The target is the bacterial addiction module antidote protein of the HigA family.

Target sequence: MAYFKDGMPPIHPGEILREEYLVPLDMSANALAVALRVTAARINEIVREERGITPDTALRLARYFGGDARSWLNLQVNYDLKVAERDHGERIETEITPRDPAAAQAGRSPAAK

Starting binder sequence: SDDDDQIIVVFRVERPDGRRRYVLLVLFLEGVDEEALEKFARYIEELKKARTDEEIEEVLAEMREEFAAAGVPLDITLFR

Modelled complex:
């Protein structure tokens, strides 16, 4: 995935599950867990933003709600990258020397600033 | 990885009633030039200004049409 700074905060997929699906449908995390045939702990932890979405969960969500499992996984990838950039990005830039400094600078396109 | 290079943006829009809408944008970078990246960035800034479902959908519709006409692969997911 190419580097691109969009200015958006980290958004956990659990926020989207909660706000776009559970709240509008008046559905509890426990009821969703039953529907997906997974543990209540798994769904409650995702909704509390304490657990990520695995491919198994993404497939179950796509089957139940419609849409594509890849969308859920792309949400997770975006979240993981934003958190890693926030927590480790400066250290990584300090510790790792680009193999090609010109290519590393080109990867920070004007759109990312 | 290399042939799957992409930009992923997850966008949250706060509506006046306090409800939130989320948009997932995936721009596939194979063959994408600087002009397309600038247009993408401009549309991201327009989405940041949107306040209603109608405004969100209008920006997304324009974005779909423009990128399709340019032959630039763009996936847009508007949840629920």

All structures and effects described here come from a structural model and are predictions that have not been checked by experiment.

The first candidate was V10S+R20K+F40Y. Binder V10, on strand 1, packed against target I11, L75 and N78; R20, on strand 2, formed a salt bridge with target E15; and F40, on helix 1, rested on target F4. With these mutations in place, the binder was predicted to fall far short of the starting design, which remained the reference. Y40 still met F4, but K20 only grazed E15 and E20, and S10 traded the valine's packing for a hydrogen bond to N78. A hydroxyl probably suited that largely nonpolar patch poorly, though its effect was not isolated.

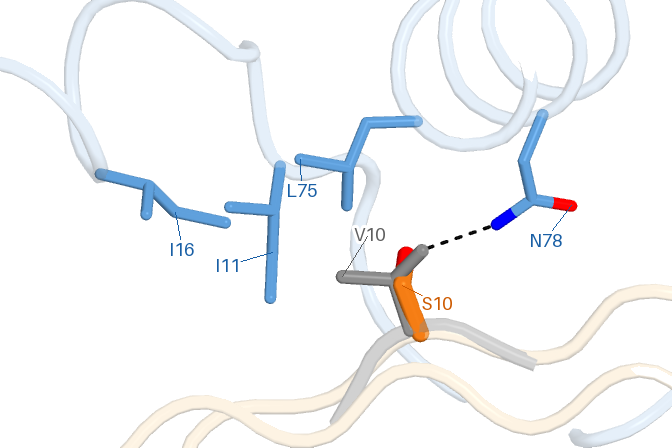
V10S near target I11, I16, L75 and N78, with the old side chain gray, the new one orange and target residues blue. Dashes in these pictures mark polar contacts in a single prediction; a bond that most other predictions lack is treated as absent in the text.

R12E+L24H+V26K changed both strands. Binder R12 paired with target E15, L24 lay against target S71, N74 and L75, and V26 brushed N74. Swapping these in gave a far weaker predicted binder, with no reliable placement on the target. Plausibly E12 repelled its former partner and histidine fitted the leucine's site badly.

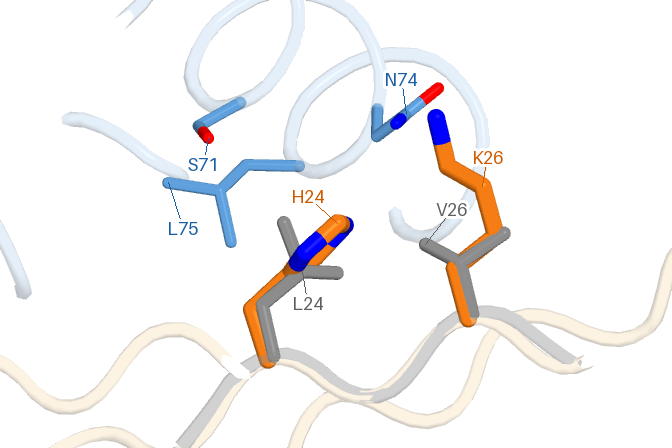
L24H and V26K, with the variant laid onto the earlier design's pose, beside target S71, N74 and L75.

In V9I+R21Q+V26E, binder V9 had packed against target F4 and D6, R21 had paired with target E20, and V26 had skimmed target N74. The variant showed a large loss of predicted affinity. I9 kept the valine's partners and E26 hydrogen-bonded to N74, but Q21 hardly reached E20. Binder Y22 also lost its backbone hydrogen bond to E20, and L24 its packing on N74, suggesting that strand 2 sat less well.

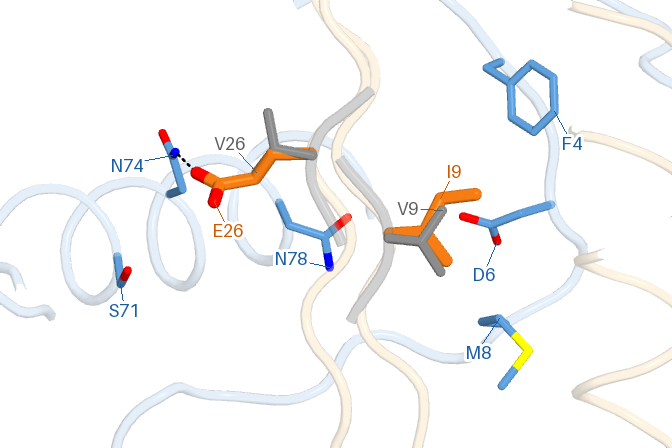
V9I and V26E with target F4, D6, M8, S71, N74 and N78.

F11G+R20H removed the binder ring lying against target M8 and the arginine at position 20 that paired with target E15. This candidate was expected to bind on par with the reference. G11 and H20 made only glancing contacts, and binder T77 lost its hydrogen bond to target S71, while binder K48 picked up packing on M8. Apparently neither the ring nor that salt bridge was indispensable.

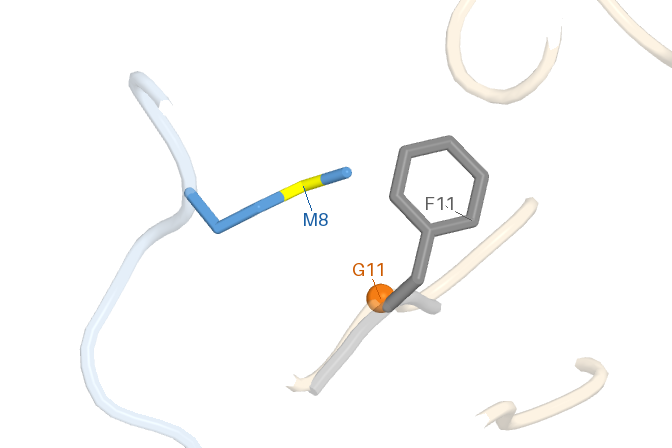
F11G beside target M8.

F11L+T77V again changed the residue against target M8, along with the strand 3 threonine that hydrogen-bonded to target S71. With this pair, the binder outperformed the reference in the predictions and took its place. L11 kept the M8 contact, joined by binder K48, while the new valine scarcely touched S71. Leucine may fit comfortably against the flexible methionine, and valine favors strands, but neither mutation could be credited alone.

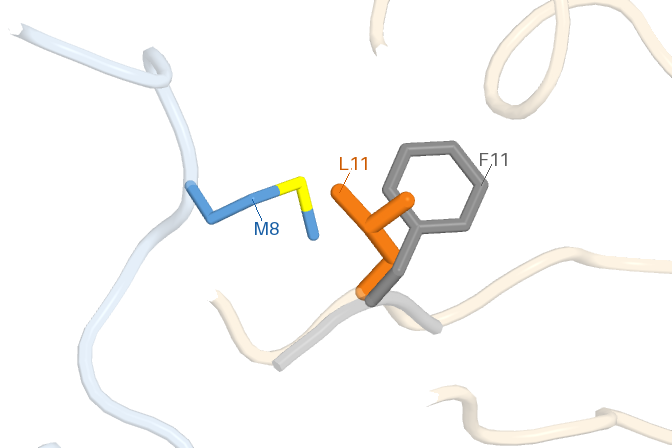
F11L beside target M8.

D5W+R12H+L29Q replaced binder R12, a partner of target E15, and two loop residues without steady target contact. These swaps left a weaker predicted binder. W5 reached target A2, Q29 stayed clear, and H12 packed on target M8 and I11 without a salt bridge. Histidine is shorter than arginine and mostly neutral, so the missing charge pair was a likely cause, consistent with the R12E candidate.

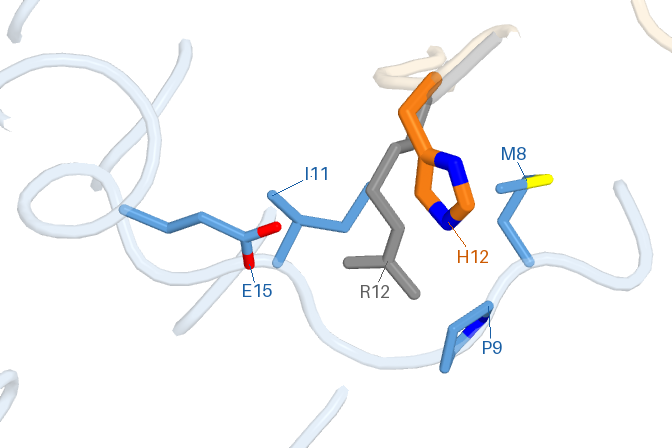
R12H with target M8, P9, I11 and E15.

In R19K+V32A, binder R19 had just brushed target P24, and V32 lay in a loop off the interface. Predicted affinity was about unchanged. Neither new residue held a target contact. Binder I8 lost its packing on target N78, and both the R21 salt bridge and the Y22 backbone bond to target E20 disappeared, so losing those interactions was not necessarily costly.

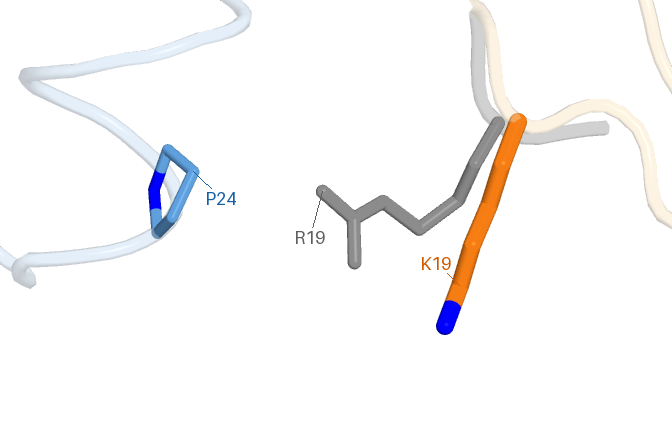
R19K near target P24.

D3P+F28N+A50L altered two binder loop positions and one on strand 2, none in steady contact with the target. The variant was expected to bind more strongly and became the reference. The new residues also stayed off the target, and the only added contact was binder R80 against target L25. That hardly explained the gain, which may have arisen within the binder's own fold.

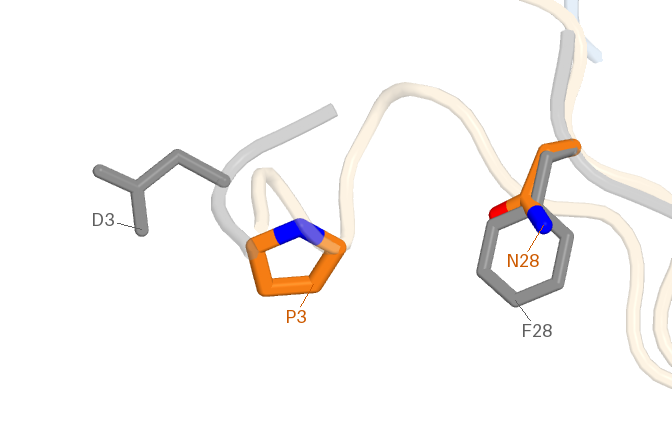
D3P and F28N, with the old binder laid onto the new pose and no target residue close enough to draw.

V32A+D33T changed adjacent binder loop residues that had no lasting target contact. With both in place, the binder matched the reference in the model. A32 and T33 remained off the interface, which probably explained the tolerance.

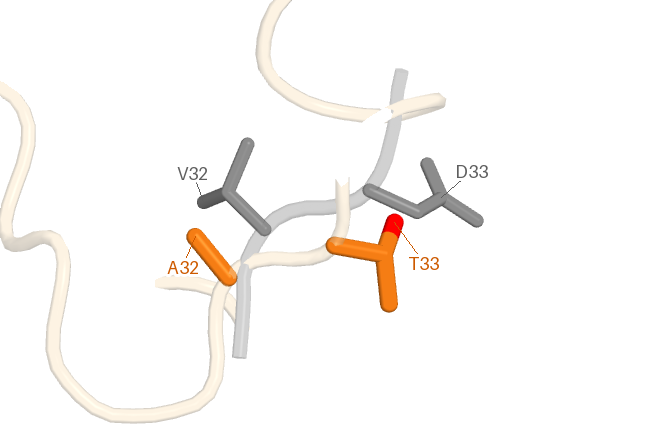
V32A and D33T, with no target residue close enough to draw.

D5N+D33T+E58A removed acidic side chains from two binder loops and helix 2, none of them engaging the target. After the swaps, predicted binding was much like the reference's. The replacements made no steady contacts either, and new packing of binder L37 on target F4 brought no evident benefit.

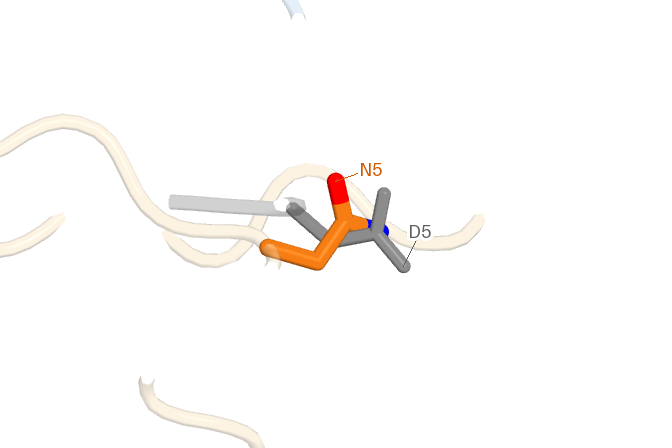
D5N, with no target residue close enough to draw.

L29V+E34A shortened a binder loop residue and one on helix 1, neither holding on to the target. Predicted affinity stayed level. Both positions remained uninvolved, while binder R80 exchanged its packing on target Y21 and L25 for packing on P24 and a salt bridge with E20. That terminal arginine seemed to have comparable alternative placements.

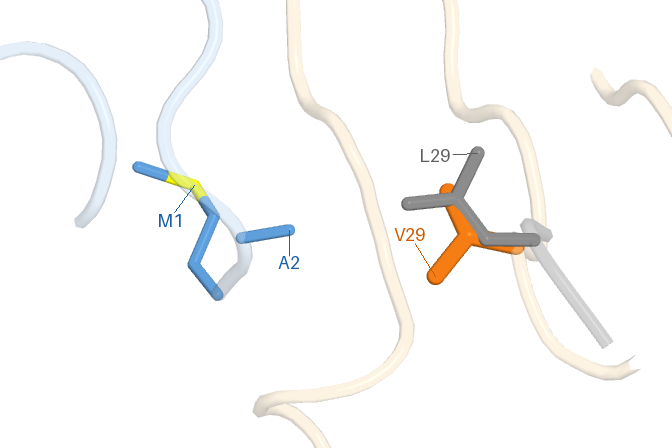
L29V with target M1 and A2.

D2N+Q6S+V32A changed the binder's N-terminal loop, strand 1 and the loop before helix 1, all at residues lacking steady target contact. Binding was expected to be on par with the reference. The new side chains added no contacts, and binder R80 let go of target L25, further suggesting that this contact counted for little.

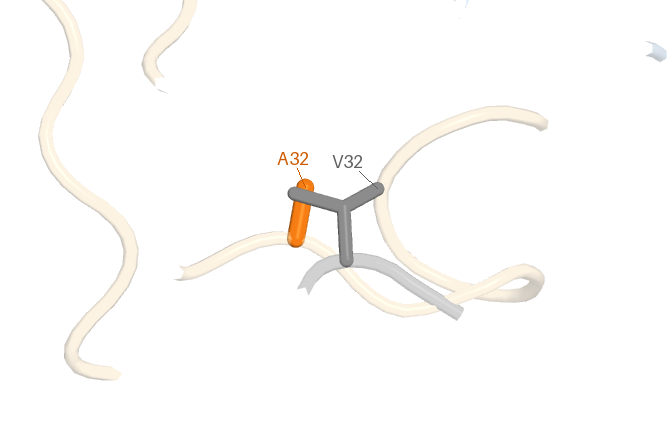
V32A, with no target residue close enough to draw.

Q6S+V32A+D33T recombined mutations at binder positions outside the interface. Carrying them, the binder was predicted to perform about as well as the reference. Only S6 approached the target, grazing M1 and A2, presumably too lightly to matter.

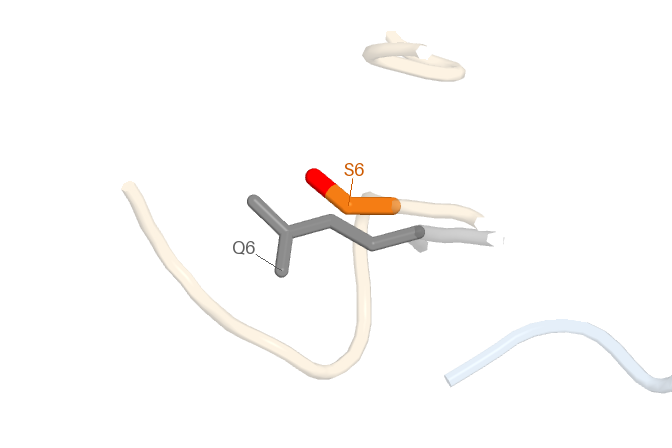
Q6S, with no target residue close enough to draw.

V32A+D53Y paired the loop mutation with one on binder helix 2, where D53 had no steady target partner. The swaps produced a weaker predicted binder. Neither new residue engaged the target; binder R19 and R21 gained packing on target P24 and E20, respectively, and R80 left L25. These shifts offered no clear explanation. Since V32A had been tolerated repeatedly, D53Y was the likelier cause, perhaps by unsettling the helix.

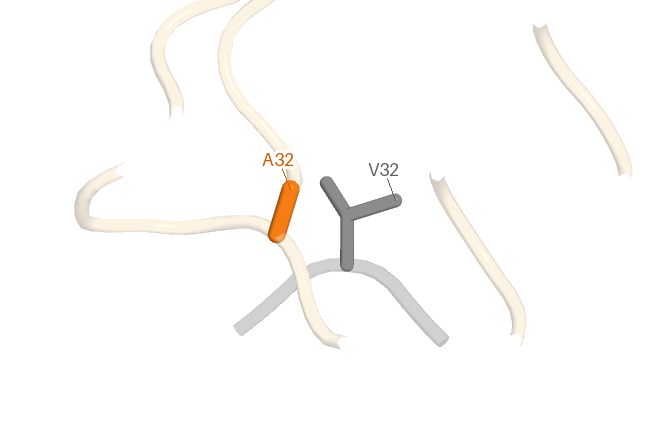
V32A, with no target residue close enough to draw.

In R19I+R20Q+L37R, binder R19 had skimmed target P24, R20 had paired with target E15, and L37 had lightly touched target F4. Predicted affinity fell. I19 held no contact, Q20 only grazed E15 and E20, and R37 brushed target A106 instead of F4. Removing neighboring positive charges beside an acidic patch may have hurt, though the R20H candidate argued against blaming that salt bridge alone.

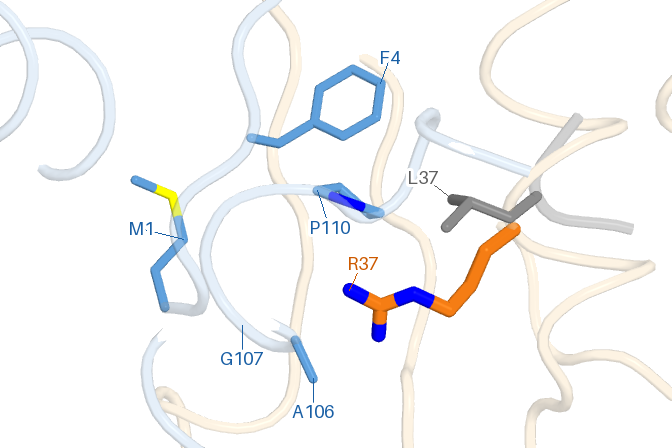
L37R with target M1, F4, A106, G107 and P110.

L11F+R19A+R21M changed the binder leucine against target M8, the arginine near target P24 and the arginine paired with target E20. The variant was expected to bind more weakly than the reference. F11 still packed on M8, but A19 and M21 had no steady partners. Binder Y22 lost its packing on target E19 and its backbone bond to E20, and F79 lost its packing on E20. This broader loosening may have mattered, as may the return of phenylalanine.

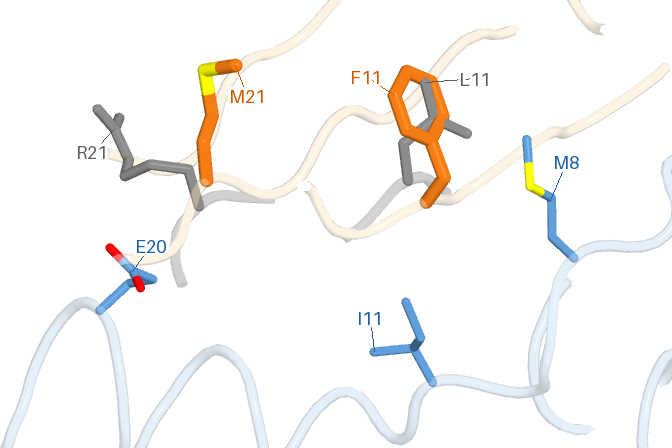
L11F and R21M with target M8, I11 and E20.

V32A+I44V combined the off-interface loop mutation with a trim of binder I44, which packed against target F4 from helix 1. With these in place, the binder matched the reference in predicted strength. V44 only just reached F4 and D6, so the other residues around F4 probably sufficed.

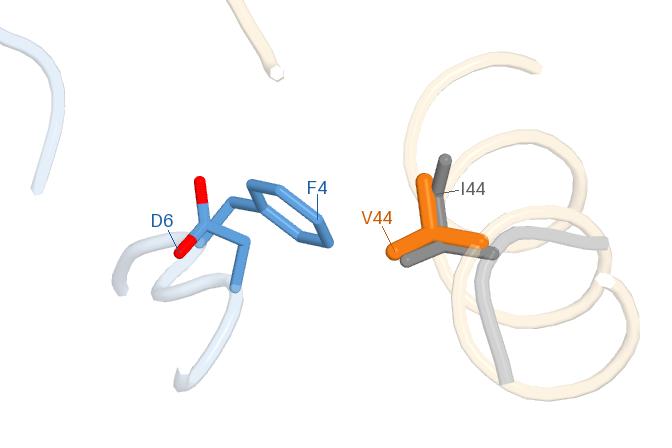
I44V with target F4 and D6.

R20T+A68E+P73E replaced binder R20, paired with target E15, and two residues off the interface, on helix 2 and in a loop. The swaps gave a weaker predicted binder. T20 merely brushed target E20, the new glutamates found no partners, and binder R21 and R80 lost their salt bridge to E20 and packing on L25, respectively. A more negative binder may have suited this acidic surface less well, though losing the proline could also have affected the fold.

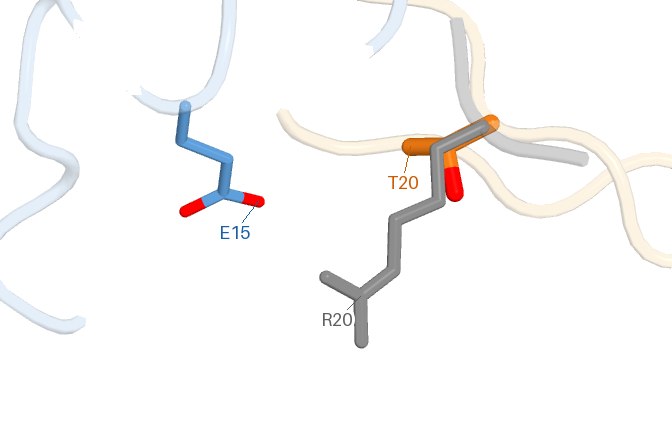
R20T beside target E15.

The best design overall carried F11L+T77V and D3P+F28N+A50L. It was predicted to bind far better than the start, with a confidently modelled interface.

Final binder sequence: SDPDDQIIVVLRVERPDGRRRYVLLVLNLEGVDEEALEKFARYIEELKKLRTDEEIEEVLAEMREEFAAAGVPLDIVLFR

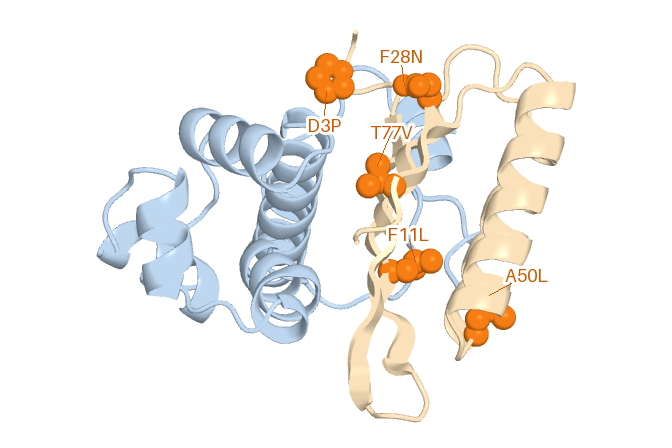
The whole final complex, with the target pale blue, the binder pale orange and side chains that differ from the start as orange spheres.

The predictions favor a binder whose strands lay nonpolar side chains across the target's helices: I8 against target N74, V77 and N78, V10 against I11, L75 and N78, and L24 against S71, N74 and L75. Binder Y22 and F79 add aromatic packing around target I16 and E20, with Y22 also hydrogen-bonding to E15, although neither was mutated. Target F4 is met by hydrophobic binder residues at 7, 9, 40, 41 and 44, with some latitude at 44, and target M8 by L11 and K48.

For the acidic target residues E15 and E20, the predictions favor arginines at binder positions 12, 20 and 21, although the salt bridges from 20 and 21 could each be lost without a clear penalty. Judging from mutations that always came in combination, they disfavor polar residues at 10 and 24, an acid or histidine at 12, and stripping several positive charges from strand 2. The loop at binder positions 32 and 33 tolerates change, but residues away from the target still need care, since mutations there accompanied both predicted gain and predicted loss.